The target is a CENP-V/GFA domain-containing protein from Aspergillaceae.

Target sequence, possibly a single domain of the protein: MSFFPTPTSERSTHQGSCHCGAVRFHFSLSPPLSEYPVVNCNCSICSKNGYLLVYPSLKDFTLESGDETIRTHQFGRHQAKHEFCGTCGSSCFIRLVGEDAPSIVAVNVRLLEECDLDKLNYKKVDGRSF

Starting antibody Fv, with heavy (HC) and light (LC) chains each numbered sequentially: VH: DVQLQESGPSLVKPSQTLSLTCSVTGDIKSIYGLSWIRKFPGNRLEYMGYVDFNGGSLYNPSLKSRISITRDTSKNQYYLDLNSVTTEDTATYYCANMSFGYWGQGTLVTVSA VL: DIVLTQSPATLSVTPGNSVSLSCRASQSVGKFVHWYQQKSHESPRLLIKYTKHRDSGIPSRFSGSGSGTDFTLSINSVETEDFGMYFCQQEGYDLPTFGGGTKLEIK

Predicted starting complex, target first:
Amino acid sequence: MSFFPTPTSERSTHQGSCHCGAVRFHFSLSPPLSEYPVVNCNCSICSKNGYLLVYPSLKDFTLESGDETIRTHQFGRHQAKHEFCGTCGSSCFIRLVGEDAPSIVAVNVRLLEECDLDKLNYKKVDGRSF
Amino acid sequence: DVQLQESGPSLVKPSQTLSLTCSVTGDIKSIYGLSWIRKFPGNRLEYMGYVDFNGGSLYNPSLKSRISITRDTSKNQYYLDLNSVTTEDTATYYCANMSFGYWGQGTLVTVSA
Amino acid sequence: DIVLTQSPATLSVTPGNSVSLSCRASQSVGKFVHWYQQKSHESPRLLIKYTKHRDSGIPSRFSGSGSGTDFTLSINSVETEDFGMYFCQQEGYDLPTFGGGTKLEIK
Repeated sequence: MSFFPTPTSERSTHQGSCHCGAVRFHFSLSPPLSEYPVVNCNCSICSKNGYLLVYPSLKDFTLESGDETIRTHQFGRHQAKHEFCGTCGSSCFIRLVGEDAPSIVAVNVRLLEECDLDKLNYKKVDGRSF
Repeated sequence: DVQLQESGPSLVKPSQTLSLTCSVTGDIKSIYGLSWIRKFPGNRLEYMGYVDFNGGSLYNPSLKSRISITRDTSKNQYYLDLNSVTTEDTATYYCANMSFGYWGQGTLVTVSA
Repeated sequence: DIVLTQSPATLSVTPGNSVSLSCRASQSVGKFVHWYQQKSHESPRLLIKYTKHRDSGIPSRFSGSGSGTDFTLSINSVETEDFGMYFCQQEGYDLPTFGGGTKLEIK
């Protein structure tokens, strides 16, 4: 079992933006998105923000614009930064805090361009039981 | 590469607590958590649970009242405690990384009076 | 719990012949099935991840296919080093589960 999928020999590349366009980004994934276990967690923050998450490596992720527009929400032990567009409110990314945190970023696939959410493969996570 | 090694007693009496250690060497920064899996006589594998890089854990519901998985980051060690064991807990116990790409060699624990 | 049923329980084969091992899930697991080999007195070895992707160092004679509930591990031209146990495992839910295994033995 894996929190973050181990890369395979295949990759896919994706672009996305918030609703207003101020936040723009691209990344690549392995395994490809069509085979990726996209996380659908039922915990409070994930439900309220509408997260459907993938976890590209930071080296494979580029924020193209909107760094100055992004606002952050933290709670509990402040181990994760929940990033959203300060203009339109779109829930964009989760960044992990700490020296021991893996070098990944969580990306909400609802923001991807040219993506049919109904054709993705979801891994269901019961976060309410934690 | 990372190396995983289980250690602990090979014999435990019924009603006692089974306690095992997984020691991690090599590329320890590539480990973002650790899982325990056991193999019963007859080759059935059972996922027991994990502890992640934040100390969060998930346990198999069938074990949830009896199991604890913890870690000591200063020692690069992970621990399994299974309370109130019976002979049905006799198995080979493995630790593995989160993707199950690296496994320890396994340790047989026999629960017997 | 997602039950994975592997068949056959034992498969006898002459080296050089090809075989297919079946794994059926009690409900859909998408493409999130992995395959492991375990030889006597050894730890499980990851062979195939996400249905079809060989792990590093796995010979090309191993391949996987399937989706949803039906998955297959194929071994083309079985070699003597391939005999042992084979397990499937699902990652479609938080709790991983394993199949009961198929023993591949020399005919």

All structures and binding outcomes here come from computation, and none has been measured.

The first variant is HC F53Y in CDR-H2, where the phenylalanine rests against the target's Ala101 and Pro102. Computed binding goes up, so this becomes the template, the design that subsequent edits build on. Tyrosine keeps those contacts and adds target Asp100, while HC Tyr32 gains a hydrogen bond to the backbone of target Phe4. A ring with a polar tip probably suits this partly acidic loop.

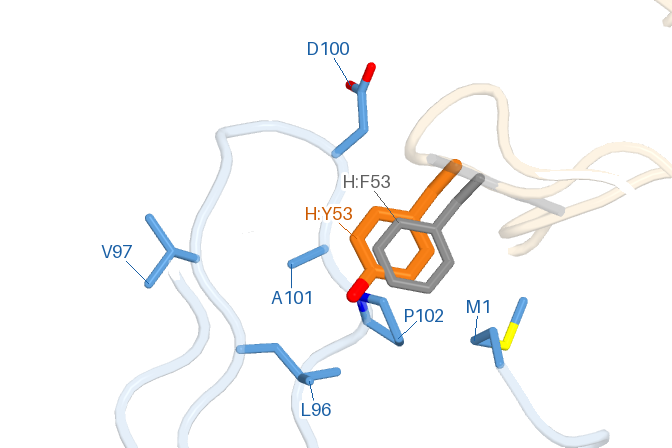
HC F53Y near target Asp100, Ala101 and Pro102, with the old side chain gray, the new one orange and target residues blue. Dashes in these pictures mark polar contacts in a single prediction; the text goes by what most predictions agree on, which may be fewer bonds.

LC Y50F removes the hydroxyl from a CDR-L2 tyrosine that lies against target Pro5, Pro31 and Pro37. It comes out behind the template in the prediction. Phenylalanine touches the same prolines, so the local contacts don't explain the drop, though the HC loses some interactions with target Phe3 and Phe4.

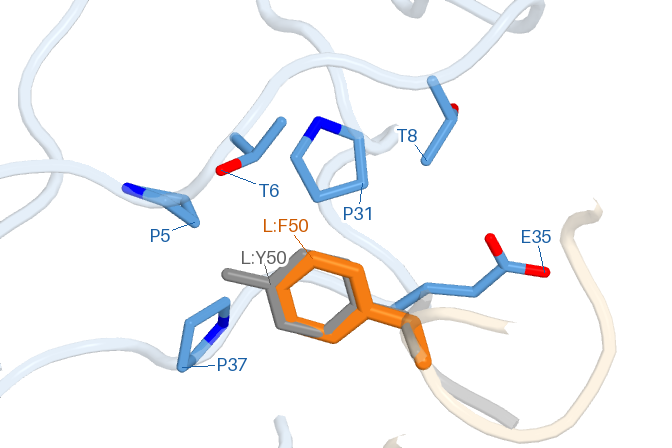
LC Y50F with target Pro5, Pro31 and Pro37.

LC Y50M puts a flexible, nonaromatic chain in place of that proline-facing tyrosine. Computed binding goes down sharply. Of the target prolines, methionine reaches only Pro37. Aromatic faces stack well on proline rings, and a narrow chain probably cannot cover the same surface.

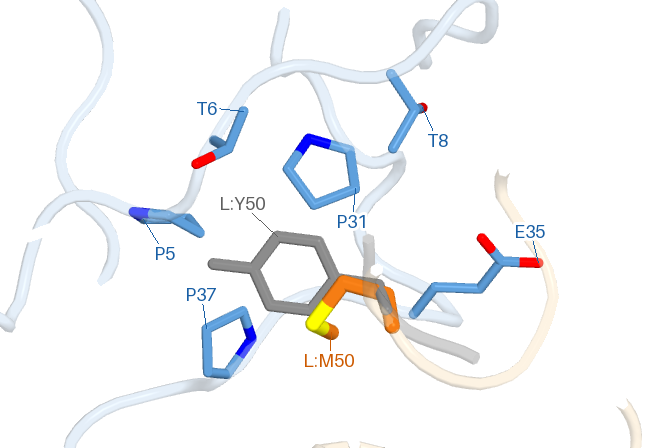
LC Y50M beside target Pro5, Pro31 and Pro37.

In CDR-H3, HC M98V shortens a methionine that contacts target Phe3. The edit is computed to be unfavorable. Valine touches target Ser2 instead, and HC Tyr50 and Phe100 also lose Phe3. Methionine's reach may help hold the target's N-terminus in place.

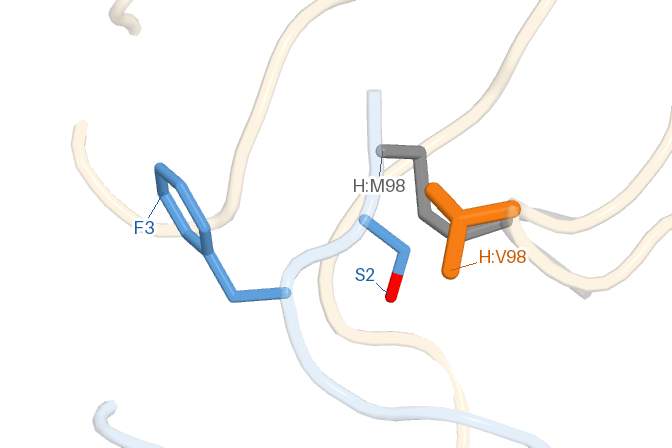
HC M98V with target Ser2 and Phe3.

LC Y50R brings a positive charge to the tyrosine's spot against target Pro5, Pro31 and Pro37. It comes out far behind in the prediction. The complex has no reliable modelled arrangement, so there are no new contacts to interpret. A flexible, charged group is plausibly a poor partner for the prolines.

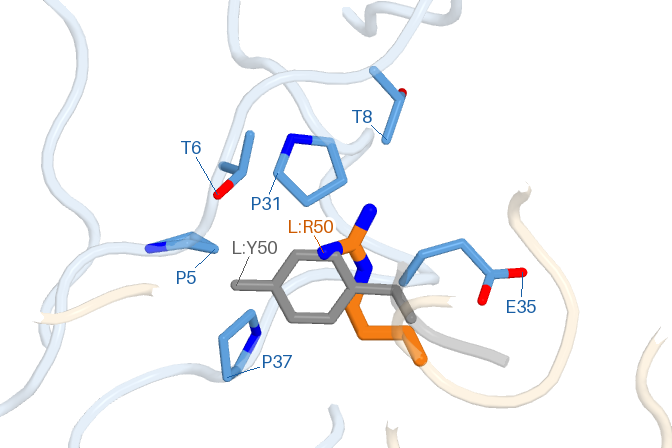
LC Y50R near target Pro5, Pro31, Glu35 and Pro37.

The other chain has its own Tyr50, in CDR-H2, which hydrogen-bonds to the backbone of target Met1 and leans on Phe3. With HC Y50E, computed binding goes down. Glutamate hydrogen-bonds to both the backbone and side chain of target Ser2, but leaves Phe3, as do HC Met98 and Phe100. The new polar bonds apparently don't repay the lost packing.

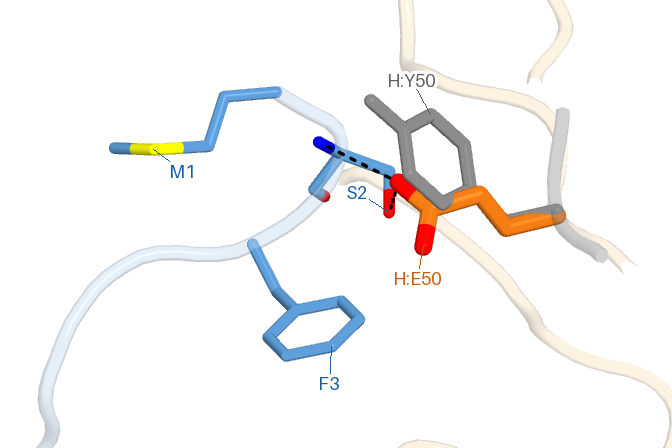
HC Y50E with target Met1, Ser2 and Phe3.

Back on the LC, Y50T swaps the ring that spans the target prolines for a small side chain that still carries a hydroxyl. This is computed to be strongly unfavorable. Threonine misses the prolines and only grazes target Glu35, suggesting that a hydroxyl is of little use without the ring.

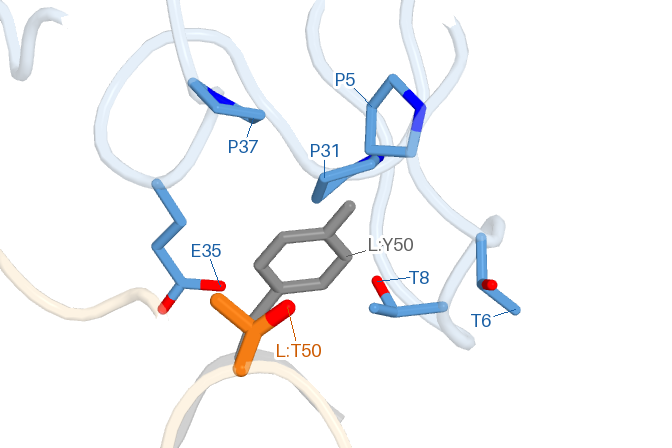
LC Y50T alongside target Pro5, Pro31, Glu35 and Pro37.

LC F32W enlarges a CDR-L1 ring that sits against target Tyr36, Pro37 and Asn121. Computed binding goes down by a wide margin. Tryptophan keeps these partners, adds target Tyr122 and Lys123, and hydrogen-bonds to the Tyr122 backbone. Meanwhile, HC Tyr50, Met98 and Phe100 all lose target Phe3. The extra bulk may shift how the whole Fv sits, outweighing the local gains.

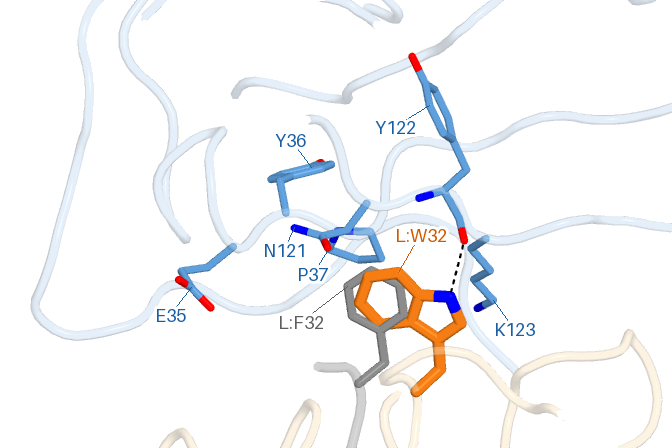
LC F32W among target Tyr36, Pro37, Asn121, Tyr122 and Lys123.

LC D94I replaces a CDR-L3 aspartate that touches target Val125 and Phe130 and hydrogen-bonds to the Asp126 backbone. The variant comes out behind in the prediction. Isoleucine contacts target Phe3 and Val125 but gives up Phe130. Its side chain cannot hydrogen-bond, and losing the link to Asp126 is a likely cost.

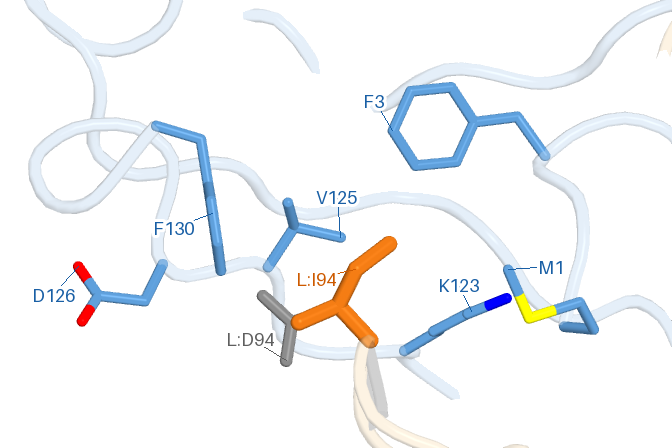
LC D94I with target Phe3, Val125, Asp126 and Phe130.

HC N54Y changes a CDR-H2 asparagine that only brushes target Val97 in the template. The edit is computed to be unfavorable. Tyrosine reaches target Gln79 and hydrogen-bonds to its backbone, but the salt bridge from HC Arg71 to target Asp100 disappears, as does the bond from HC Tyr32 to target Phe4. The larger residue may unsettle its neighbors.

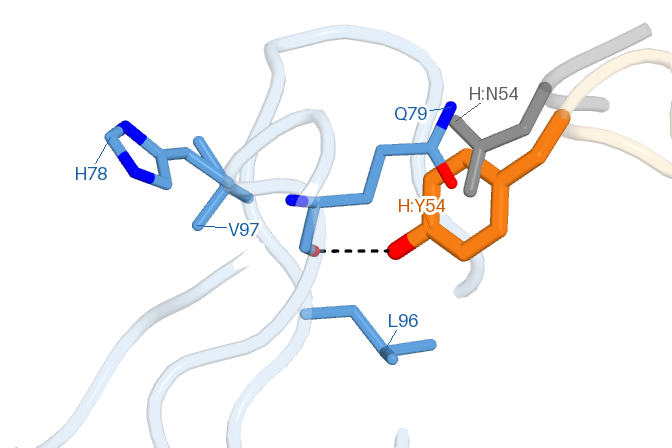
HC N54Y near target His78, Gln79 and Val97.

LC K52R alters a CDR-L2 lysine that forms a salt bridge with target Glu35. The variant comes out ahead in the prediction and becomes the template, with HC F53Y retained. Arginine pairs with both Glu10 and Glu35 on the target, probably because its broad guanidinium group can span acids that lysine's single amine does not.

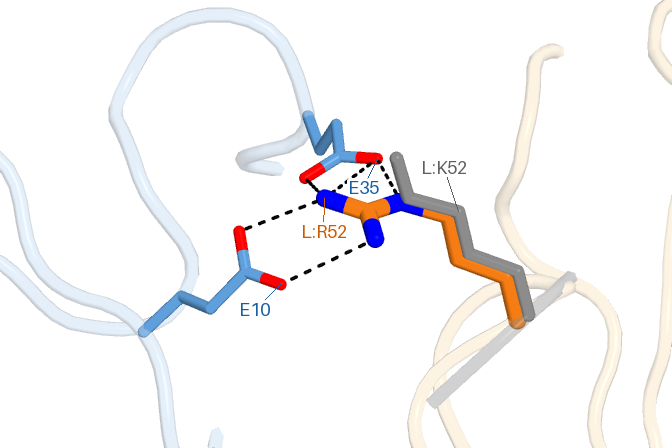
LC K52R with target Glu10 and Glu35.

HC M98E places a charge at the methionine, which in this template touches target Ser2 and Phe3. Computed binding goes down. Glutamate contacts target Met1 and Ser2 but not Phe3, which HC Tyr50 and LC Pro96 also lose. Together with the valine result, this suggests the position needs both length and nonpolar character.

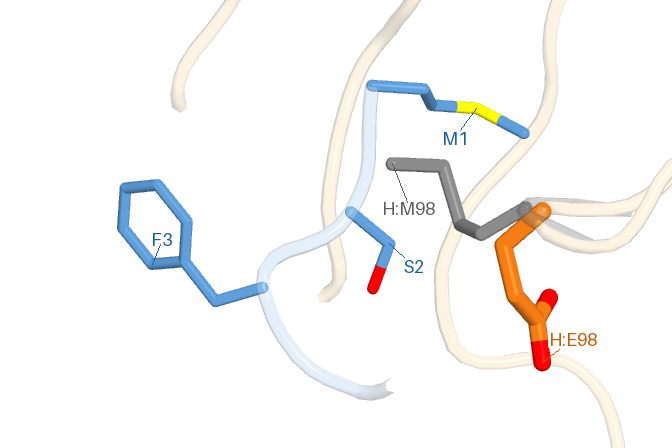
HC M98E beside target Met1, Ser2 and Phe3.

LC E91D trims a methylene from a CDR-L3 glutamate that holds target Lys123 through a salt bridge and a backbone hydrogen bond. It is computed to be unfavorable. Aspartate keeps both interactions, so they offer no explanation. The shorter reach might pull the Fv slightly out of position, since HC Tyr50 and Met98 lose target Phe3.

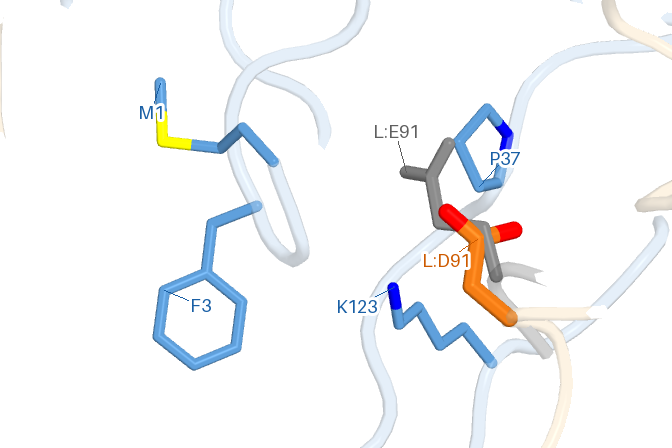
LC E91D with target Phe3, Pro37 and Lys123.

LC D94R reverses the charge of the aspartate that contacts target Val125, Phe130 and the Asp126 backbone. The prediction puts it behind the template. Arginine makes only glancing contact with target Met1 and Lys124, and forms no salt bridge to Asp126. Like isoleucine, it loses the backbone bond, so a short hydrogen-bond acceptor seems the better fit.

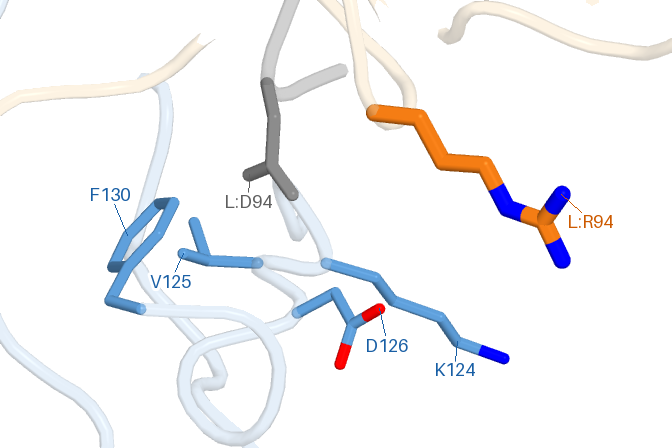
LC D94R near target Lys124, Val125, Asp126 and Phe130.

LC Y50W sets a larger aromatic where tyrosine meets target Pro5, Pro31 and Pro37. Computed binding goes down. Tryptophan keeps the prolines and adds a hydrogen bond to the backbone of target Thr6, while HC Tyr50 and Met98 lose target Phe3. Both aromatic replacements cost less than the nonaromatic ones, so the ring appears to matter most, although tyrosine's remaining edge is not explained by its own contacts.

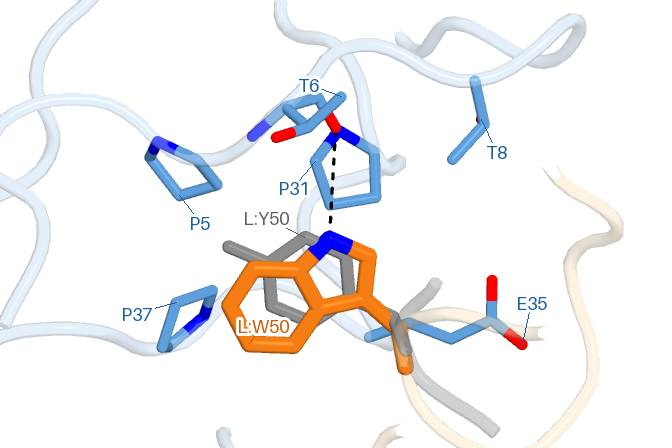
LC Y50W with target Pro5, Thr6, Pro31 and Pro37.

LC F32L substitutes a smaller aliphatic side chain for the ring that now touches target Tyr36, Pro37, Asn121 and Lys123. The edit is computed to be favorable and is carried forward. Leucine gives up only Tyr36, and neighboring LC Lys31 gains a salt bridge to target Glu35 and a backbone hydrogen bond to Asn121. Less bulk probably lets CDR-L1 settle closer, which also fits the tryptophan result. Some packing on target Phe3 is lost here too, as is the bridge from HC Arg71 to target Asp100, so neither loss alone decides an outcome.

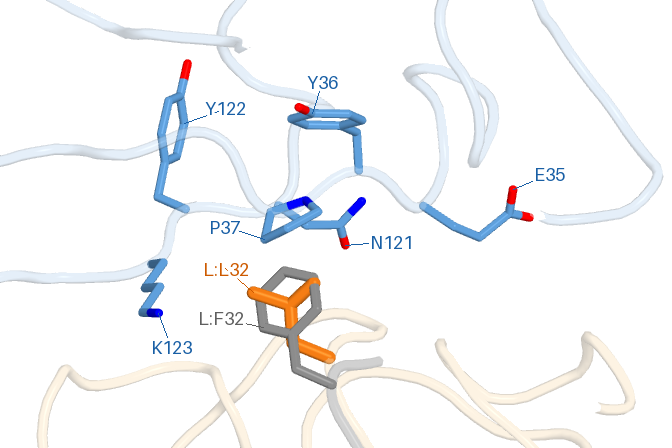
LC F32L among target Glu35, Tyr36, Pro37, Asn121 and Lys123.

The best design overall is HC F53Y/LC F32L/LC K52R, which comes out far ahead of the start in the prediction and has a confidently modelled interface.

Final sequence: VH: DVQLQESGPSLVKPSQTLSLTCSVTGDIKSIYGLSWIRKFPGNRLEYMGYVDYNGGSLYNPSLKSRISITRDTSKNQYYLDLNSVTTEDTATYYCANMSFGYWGQGTLVTVSA VL: DIVLTQSPATLSVTPGNSVSLSCRASQSVGKLVHWYQQKSHESPRLLIKYTRHRDSGIPSRFSGSGSGTDFTLSINSVETEDFGMYFCQQEGYDLPTFGGGTKLEIK

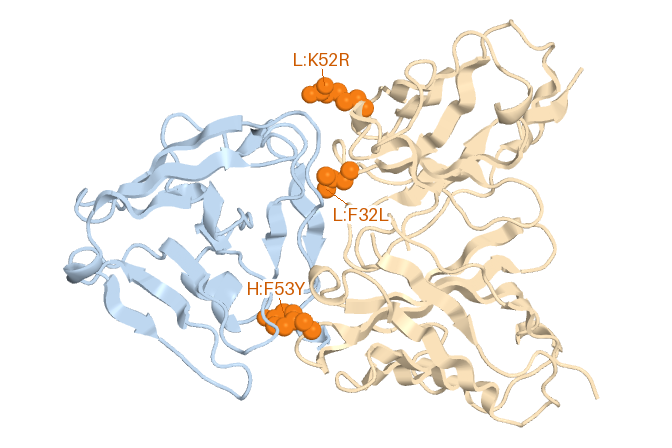
The whole final complex, with the target pale blue, the binder pale orange and the side chains that differ from the start as orange spheres.

Against this target, the predictions favor an aromatic ring at LC 50, preferably tyrosine, to cover target Pro5, Pro31 and Pro37. Close by, they favor positive charge toward target Glu10 and Glu35, with arginine at LC 52 pairing with both and LC Lys31 also reaching Glu35. A modest hydrophobe such as leucine suits LC 32. Along the target's Lys123 to Asp126 stretch, they favor glutamate at LC 91 for the salt bridge and aspartate at LC 94 for the backbone bond. On the HC, they favor tyrosine at 53 against target Asp100 to Pro102, methionine at 98 against target Phe3, and keeping Tyr50 and Asn54.

The edits most worth avoiding, by these predictions, are nonaromatic residues at LC 50 and added bulk at LC 32. Glutamate at HC 50 or 98, valine at HC 98, and isoleucine or arginine at LC 94 also lower computed binding. Extra local contacts are no guarantee either, since the larger aromatics at LC 32, LC 50 and HC 54 each add a hydrogen bond and still come out behind in the prediction.